Client: What is the target, and where is its site?

Consultant: It is a SnoaL-like domain-containing protein from candidate phyla bacteria. The site combines a helical stretch, strands and loops, with aromatic side chains bordered by charged ones.

Client: The target sequence is: MDKTHTFNNINNPHNEIAEIEKTIRASIEWAVRGKDRDLMLSTVIKNDELFFFQPDSKSTIRGIKPFIELTDNFFMLPEFKAIRVEIKDMRIHMSPTGKTAWFSCILNDYNEFKGKPAVWENVRWTGVLDKVDGTWKIFQMHFSKAEDLIQGKR

Our starting minibinder, 65 residues long, is: MSSKISEEEFERLADIFASLVPDDKKHIVYFRANMFYDAFKDDDDDYEDFVKELLSLVEKLLKKR

Computed backbone of the complex, before any changes:
């Protein structure tokens, strides 16, 4: 197996990892980048294969349509203000064929709603991307909080 | 205790507010409610603020459609 650094010569593995990271970052940082909705939508597959687990069990996203609904009816509201995104410990791996990738990281996502904090801290964020027509698209993401036995708050 | 919402009270209120919106918008209510709960669960502020914020969201969701 190519360790993602030498024998994926068709796609230049270093450039592919950089493009994958750029896509991942844009998908979460779009709101601090002036609520660039078009940028965010460019990072995901725009069909029913899109899937996100959210930290709670009742807001799972199944398909592009509910994701657009959440975006337009929450994140795009004037009351929602994105403050800062911090991404830690990002790891990206490509499949042997170079057409699929997966990632993991720790996410701190600081927002406000009506001036009150709306914050995710130490959220475990993972996902899967596939290369579609020459560009990387997110097909699946998972956001979760660790459940610690003592003083667990997330 | 009445000023600080328990997890069970939070879940019941989220269900009530979600019941007021169409099925295709309920995930928005739950997403917002869970984001508020994390922000306010350790704060002696404010059951009333939680209710007002969710009501405001529901009103917006009903108006947009």
């Amino acid at each position: 197996m190519d360790k993602t650094h030498t024998f994926n010569n068709i796609n230049n593995p270093h450039n592919e990892i950089a493009e994958i990271e750029k896509t991942i970052r844009a998908s979460i940082e779009w709101a601090v980048r002036g609520k660039d909705r078009d940028l965010m939508l460019s990072t995901v597959i725009k069909n029913d294969e899109l899937f996100f687990f959210q930290p709670d069990s009742k807001s799972t996203i199944r398909g592009i349509k509910p994701f657009i609904e959440l975006t337009d009816n929450f994140f795009m509201l004037p009351e929602f203000k994105a403050i800062r995104v911090e991404i830690k410990d990002m790891r990206i791996h490509m499949s042997p064929t170079g057409k699929t990738a997966w990632f993991s990281c720790i996410l701190n996502d600081y927002n406000e709603f009506k001036g009150k904090p709306a914050v995710w801290e130490n959220v475990r964020w993972t996902g899967v991307l596939d290369k579609v027509d020459g560009t990387w698209k997110i097909f699946q993401m998972h956001f979760s909080k660790a459940e610690d036995l003592i003083q667990g708050k997330r | 205790m009445s000023s600080k919402i328990s997890e069970e009270e939070f879940e019941r209120l989220a269900d009530i507010f979600a019941s007021l919106v169409p099925d295709d918008k309920k995930h928005i209510v739950y997403f917002r409610a869970n984001m508020f709960y994390d922000a306010f669960k350790d704060d002696d502020d404010d059951y009333e603020d939680f209710v007002k914020e969710l009501l405001s969201l529901v009103e917006k969701l009903l108006k947009k459609r």

Consultant: Everything said here about structures and binding is computed, not measured. Each trial mutates the binder and is compared with the parent sequence, the best design so far.

Client: What does D42N do?

Consultant: Predicted binding is essentially unchanged. Neither side chain at this loop position makes steady contact with the target, so the parent sequence stays.

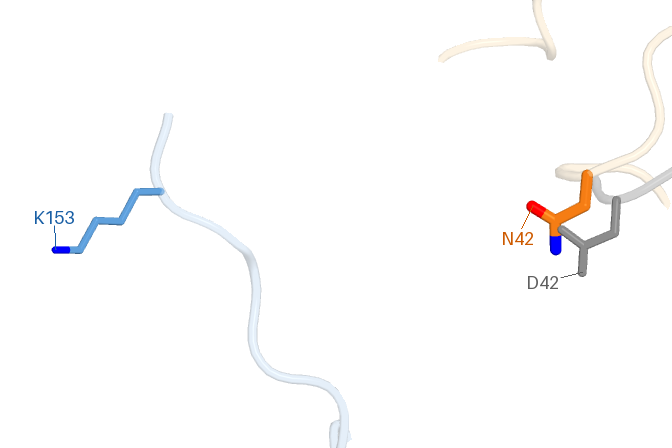
D42N near target Lys153, with the old side chain gray, the new one orange and target residues blue. These views use one predicted model apiece and draw its polar contacts as dashes; some don't hold up in repeat predictions, and the text doesn't count them.

Client: And K41A with S56D?

Consultant: The modelled interface holds level, and neither is kept. Loop position 41 stays out of contact. In helix 3, Asp56 replaces serine's hydrogen bond to target Lys114 with a salt bridge, without evident benefit.

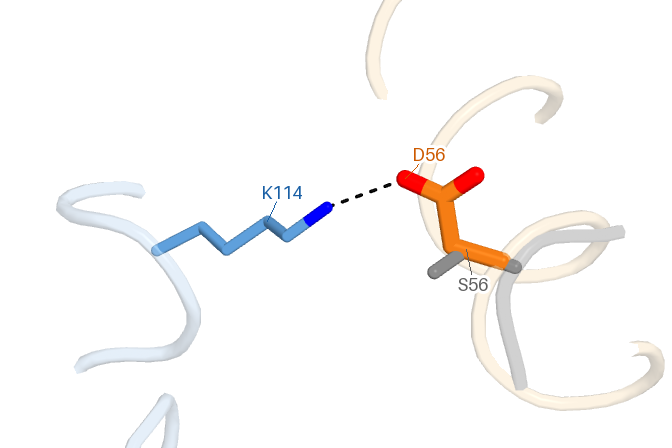
S56D with target Lys114.

Client: What about I28R and R32F, in helix 2?

Consultant: The modelled interface deteriorates sharply, and both are dropped. Ile28 lay against target Glu69, Leu70 and Asn73, and Arg32 against target Phe74 and Phe113. The mutant cannot be placed reliably, so its contacts are unknown. Burying a charge at 28 may be costly, but the mutations are not separated.

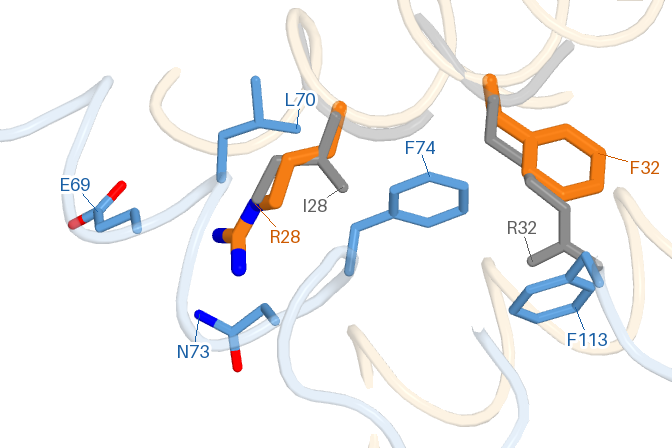
I28R and R32F with target Glu69, Leu70, Asn73, Phe74 and Phe113.

Client: How does H27Q fare?

Consultant: It is predicted to weaken binding and is discarded. In helix 2, glutamine keeps histidine's hydrogen bond to the backbone of target Pro66, but trades packing on that proline for target Ile61. Binder Ile28 also loses target Asn73. The flat histidine ring probably fits better.

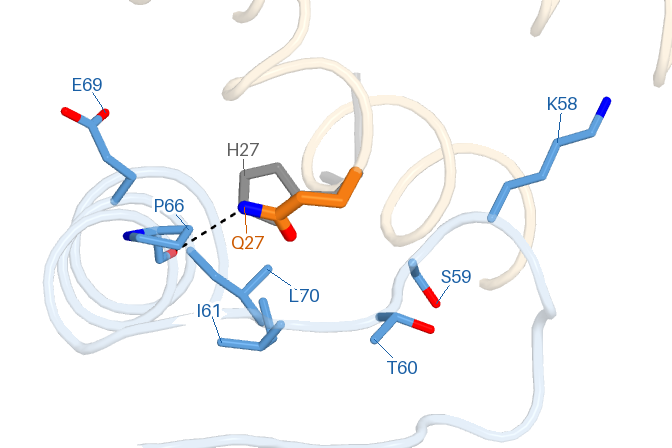
H27Q with target Ser59, Ile61 and Pro66.

Client: And D38I?

Consultant: The modelled interface improves, giving a new parent sequence. This helix 2 position exchanges a salt bridge with target Lys145 for packing on target Ala118. The pose shifts: binder Arg32 pairs with target Glu79 and the backbone of binder Phe31 hydrogen-bonds to target Ser59, while helix 3 loses salt bridges. Nonpolar contact seems to suit this strand.

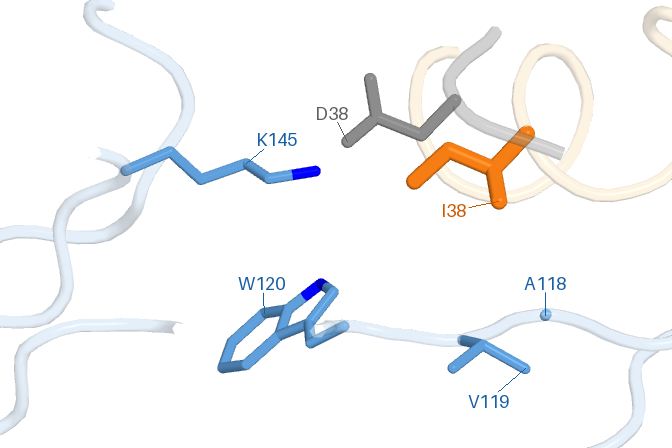
D38I with target Ala118, Trp120 and Lys145.

Client: What happens with S3G and M35I?

Consultant: The modelled interaction gets weaker, so neither stays. Loop position 3 has no steady contact. In helix 2, Ile35 retains target Phe74 and Phe113, but exchanges target Ala118 for Phe80 and Trp120, while binder Phe31 loses that tryptophan. Branched isoleucine may fit less well than flexible methionine.

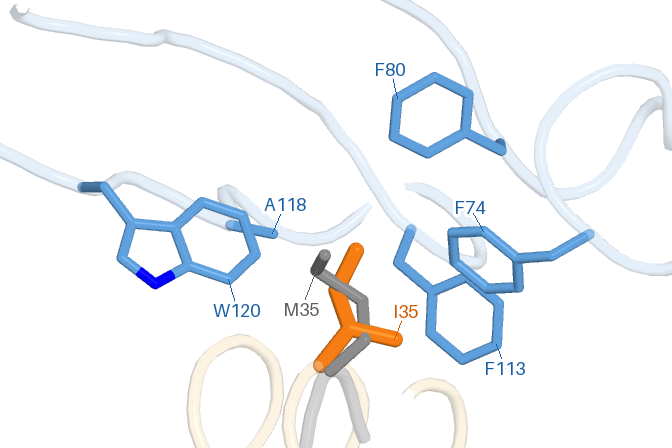
M35I with target Phe74, Phe80, Phe113, Ala118 and Trp120.

Client: What about Y30H?

Consultant: It is computed to be neutral and is not adopted. Either ring at this helix 2 position rests against target Lys58.

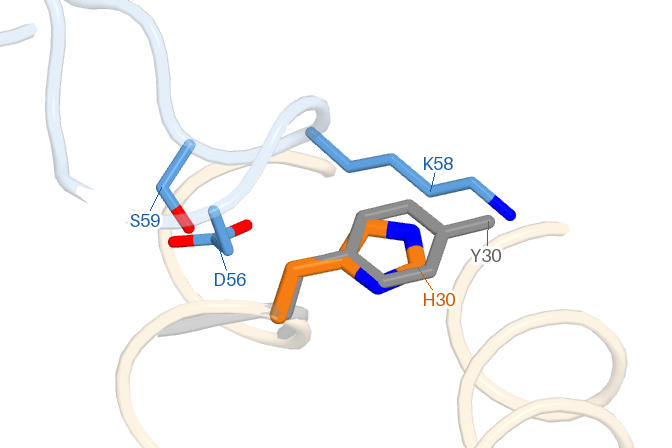
Y30H with target Asp56, Lys58 and Ser59.

Client: And R32Y with K64A?

Consultant: Predicted binding is about the same, so the parent sequence stands. Tyr32 preserves the packing on target Phe74 and Phe113, losing both arginine's attraction to target Glu79 and its likely repulsion from target Lys114. Near the binder's end, Ala64 gives up a hydrogen bond to target Asn73. Tolerance of a ring at 32 casts suspicion on I28R in the earlier pair.

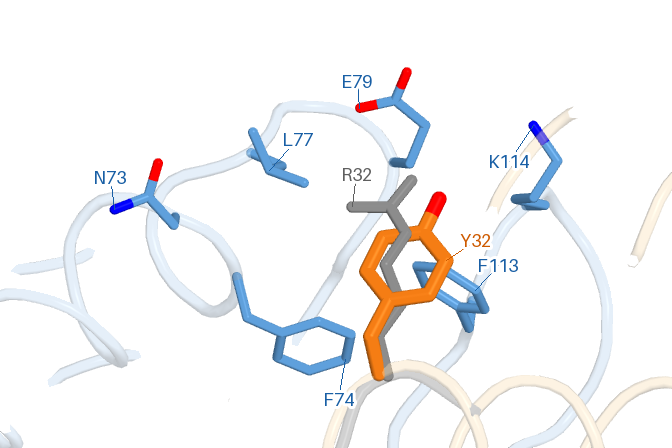
R32Y with target Phe74, Glu79, Phe113 and Lys114.

Client: How do M35Y and A39L do?

Consultant: This is a much poorer predicted binder, and it is set aside. Both helix 2 positions lose target Phe113. Tyr35 keeps target Phe74 and Ala118, while Leu39 meets target Lys116 and Ala118. The added bulk may disturb the helix's seating, though either mutation could be responsible.

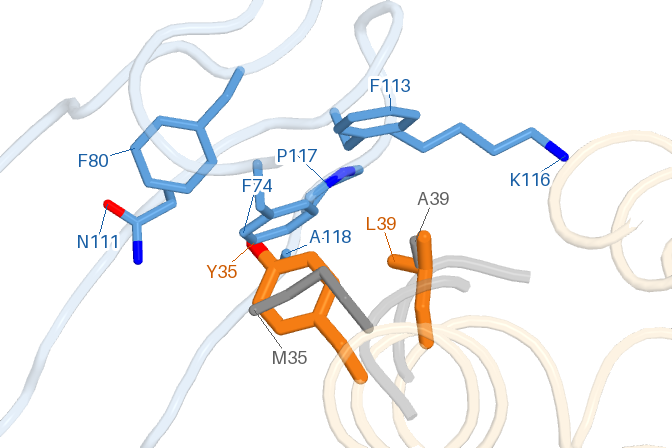
M35Y and A39L with target Phe74, Phe113, Lys116 and Ala118.

Client: What about F31I with K64I?

Consultant: Together they are predicted to weaken binding greatly, and both are dropped. Phe31, in helix 2, reached target Gln54, Ser59, Leu70, Phe74, Phe75 and Trp120; isoleucine loses Gln54, Phe75 and Trp120. Ile64 lets go of target Asn73, but that loss was tolerated earlier, so the missing ring is the likelier cause.

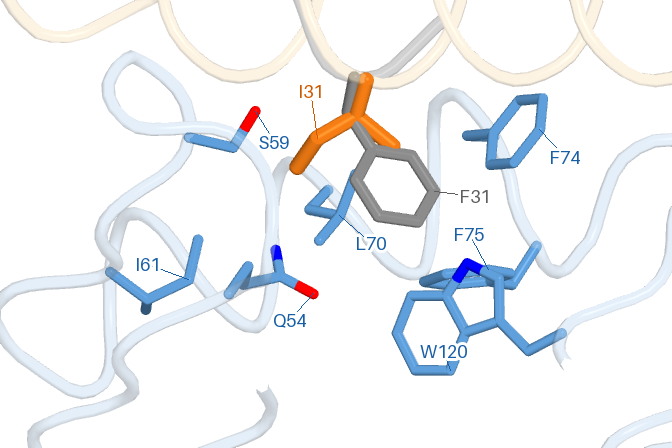
F31I with target Gln54, Ser59, Leu70, Phe74, Phe75 and Trp120.

Client: And A39K with D43A?

Consultant: The pair is computed to be strongly unfavorable and is not kept. Lys39 leaves target Phe113 for Val119 and a salt bridge with target Glu121, while loop residue Ala43 loses aspartate's bridge to target Lys116. The pose shifts, and binder Phe31 loses target Ser59. Either mutation might drive the decline.

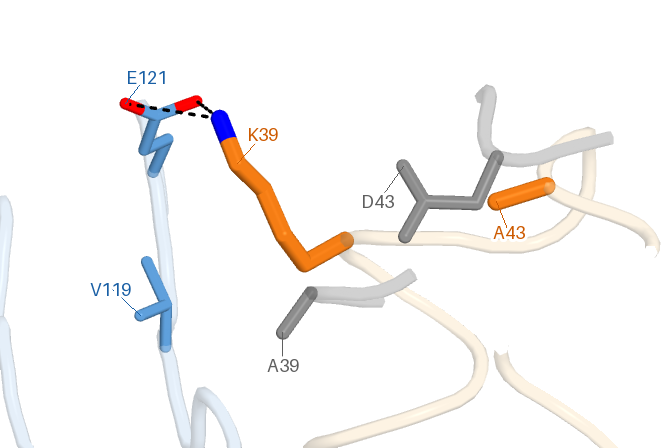
A39K and D43A with target Val119 and Glu121, the old binder laid onto the new pose.

Client: What do H27A and F40R do?

Consultant: The modelled interaction gets far weaker, so both are discarded. Ala27 keeps target Ser59 but loses target Ile61 and Pro66, including the hydrogen bond. Further along helix 2, Phe40 lay against target Lys114 and Lys116; arginine only grazes the latter, and its charge may be unwelcome there.

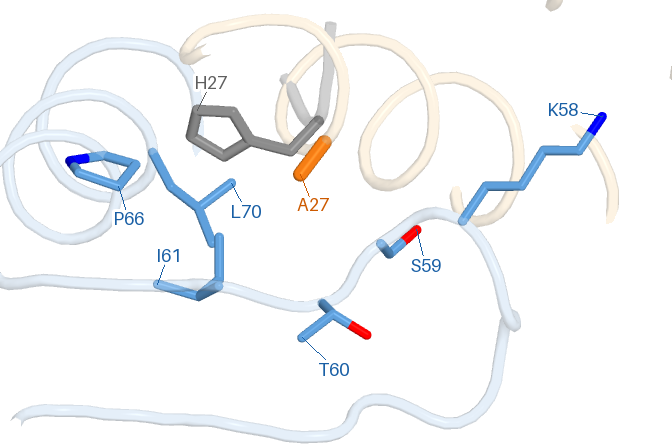
H27A with target Ser59, Ile61 and Pro66.

Client: How about F40Y and L57F?

Consultant: This is a better predicted binder and becomes the parent sequence. Tyr40 keeps target Lys116 but leaves Lys114. In helix 3, Phe57 brushes target Asn73 and Leu77, where leucine had no steady contact. These small differences do not clearly explain the gain.

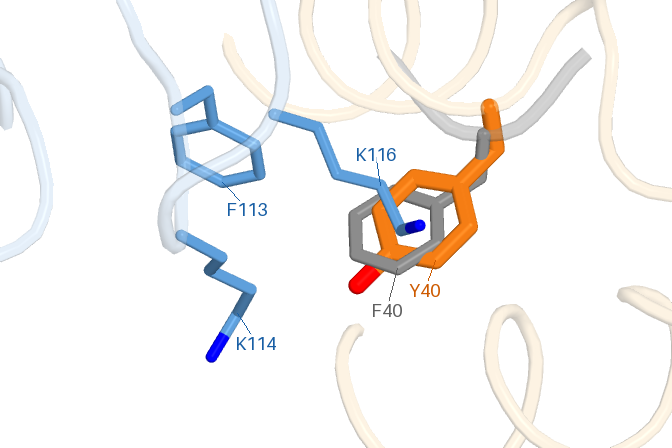
F40Y with target Phe113, Lys114 and Lys116.

Client: And M35I with Y40F?

Consultant: The modelled interface deteriorates, and the parent sequence is retained. Ile35 again loses target Ala118, and Phe40 now has no steady contact. The recurrence points toward M35I, although it never appears alone.

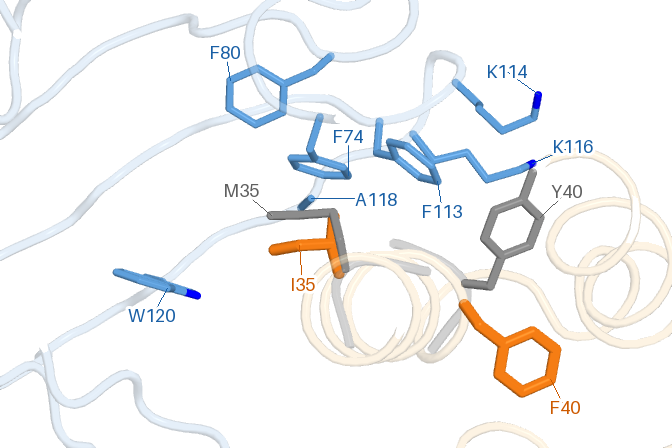
M35I and Y40F with target Phe74, Phe113, Lys116 and Ala118.

Client: What about Y30H with E53D?

Consultant: The pair is predicted to strengthen binding, and both carry forward. His30 still rests on target Lys58. In helix 3, the shorter Asp53 keeps the salt bridge to target Lys114, despite lying near the like-charged target Glu79. Binder Met35 gains target Phe80, which may help. Y30H was neutral on an earlier parent sequence, so E53D or the combination could be responsible.

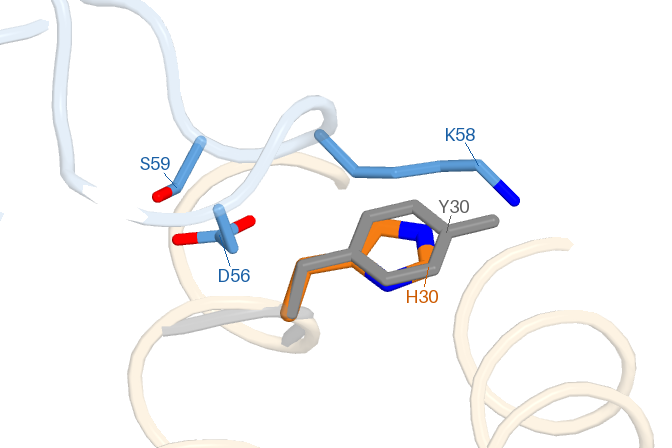
Y30H with target Asp56, Lys58 and Ser59.

Client: And F31Y?

Consultant: The modelled interaction is about as strong, and the mutation is not adopted. Tyrosine keeps phenylalanine's packing partners except target Trp120, and its hydroxyl brings no apparent gain.

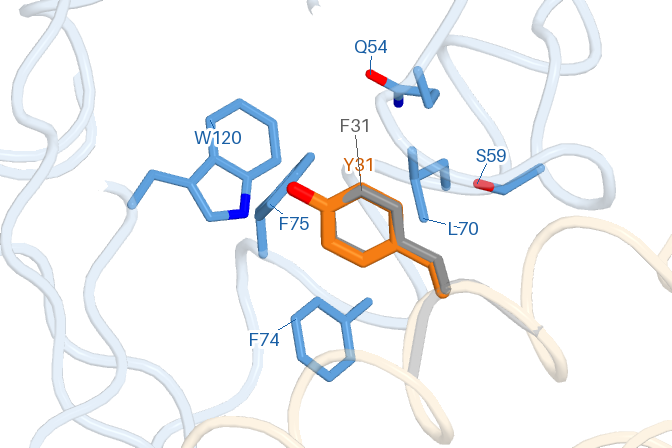
F31Y with target Leu70, Phe74, Phe75 and Trp120.

Client: Which design is best overall?

Consultant: The one carrying Y30H, D38I, F40Y, E53D and L57F. It is a far better predicted binder than the start, with a confidently modelled interface. Its sequence is: MSSKISEEEFERLADIFASLVPDDKKHIVHFRANMFYIAYKDDDDDYEDFVKDLLSFVEKLLKKR

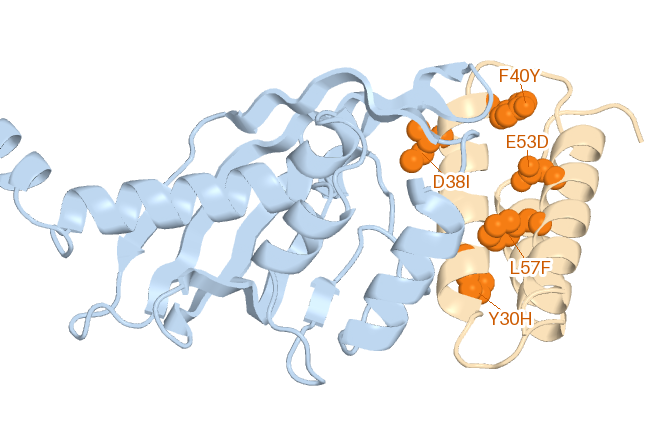
The final complex, with the target pale blue, the binder pale orange and side chains that differ from the start as orange spheres.

Client: What does this target want from a binder?

Consultant: The predictions favor a largely nonpolar face on helix 2. At its center are an aromatic ring at binder position 31, against target Leu70, Phe74 and Phe75, and flexible Met35, against target Phe74, Phe113 and Ala118. Around them, they favor binder His27 at target Pro66, Ile28 at target Leu70, Ile38 at target Ala118, small Ala39 at target Phe113, and Tyr40 at target Lys116. Binder Asp43 and Asp53 complement target Lys116 and Lys114, while binder positions 30, 32 and 64 allow some variation.

The predictions disfavor glutamine at binder position 27. On evidence from paired mutations, they also argue against alanine there, losing the ring at 31, branching or bulk at 35, enlarging 39, and positive charge at 28 or 40.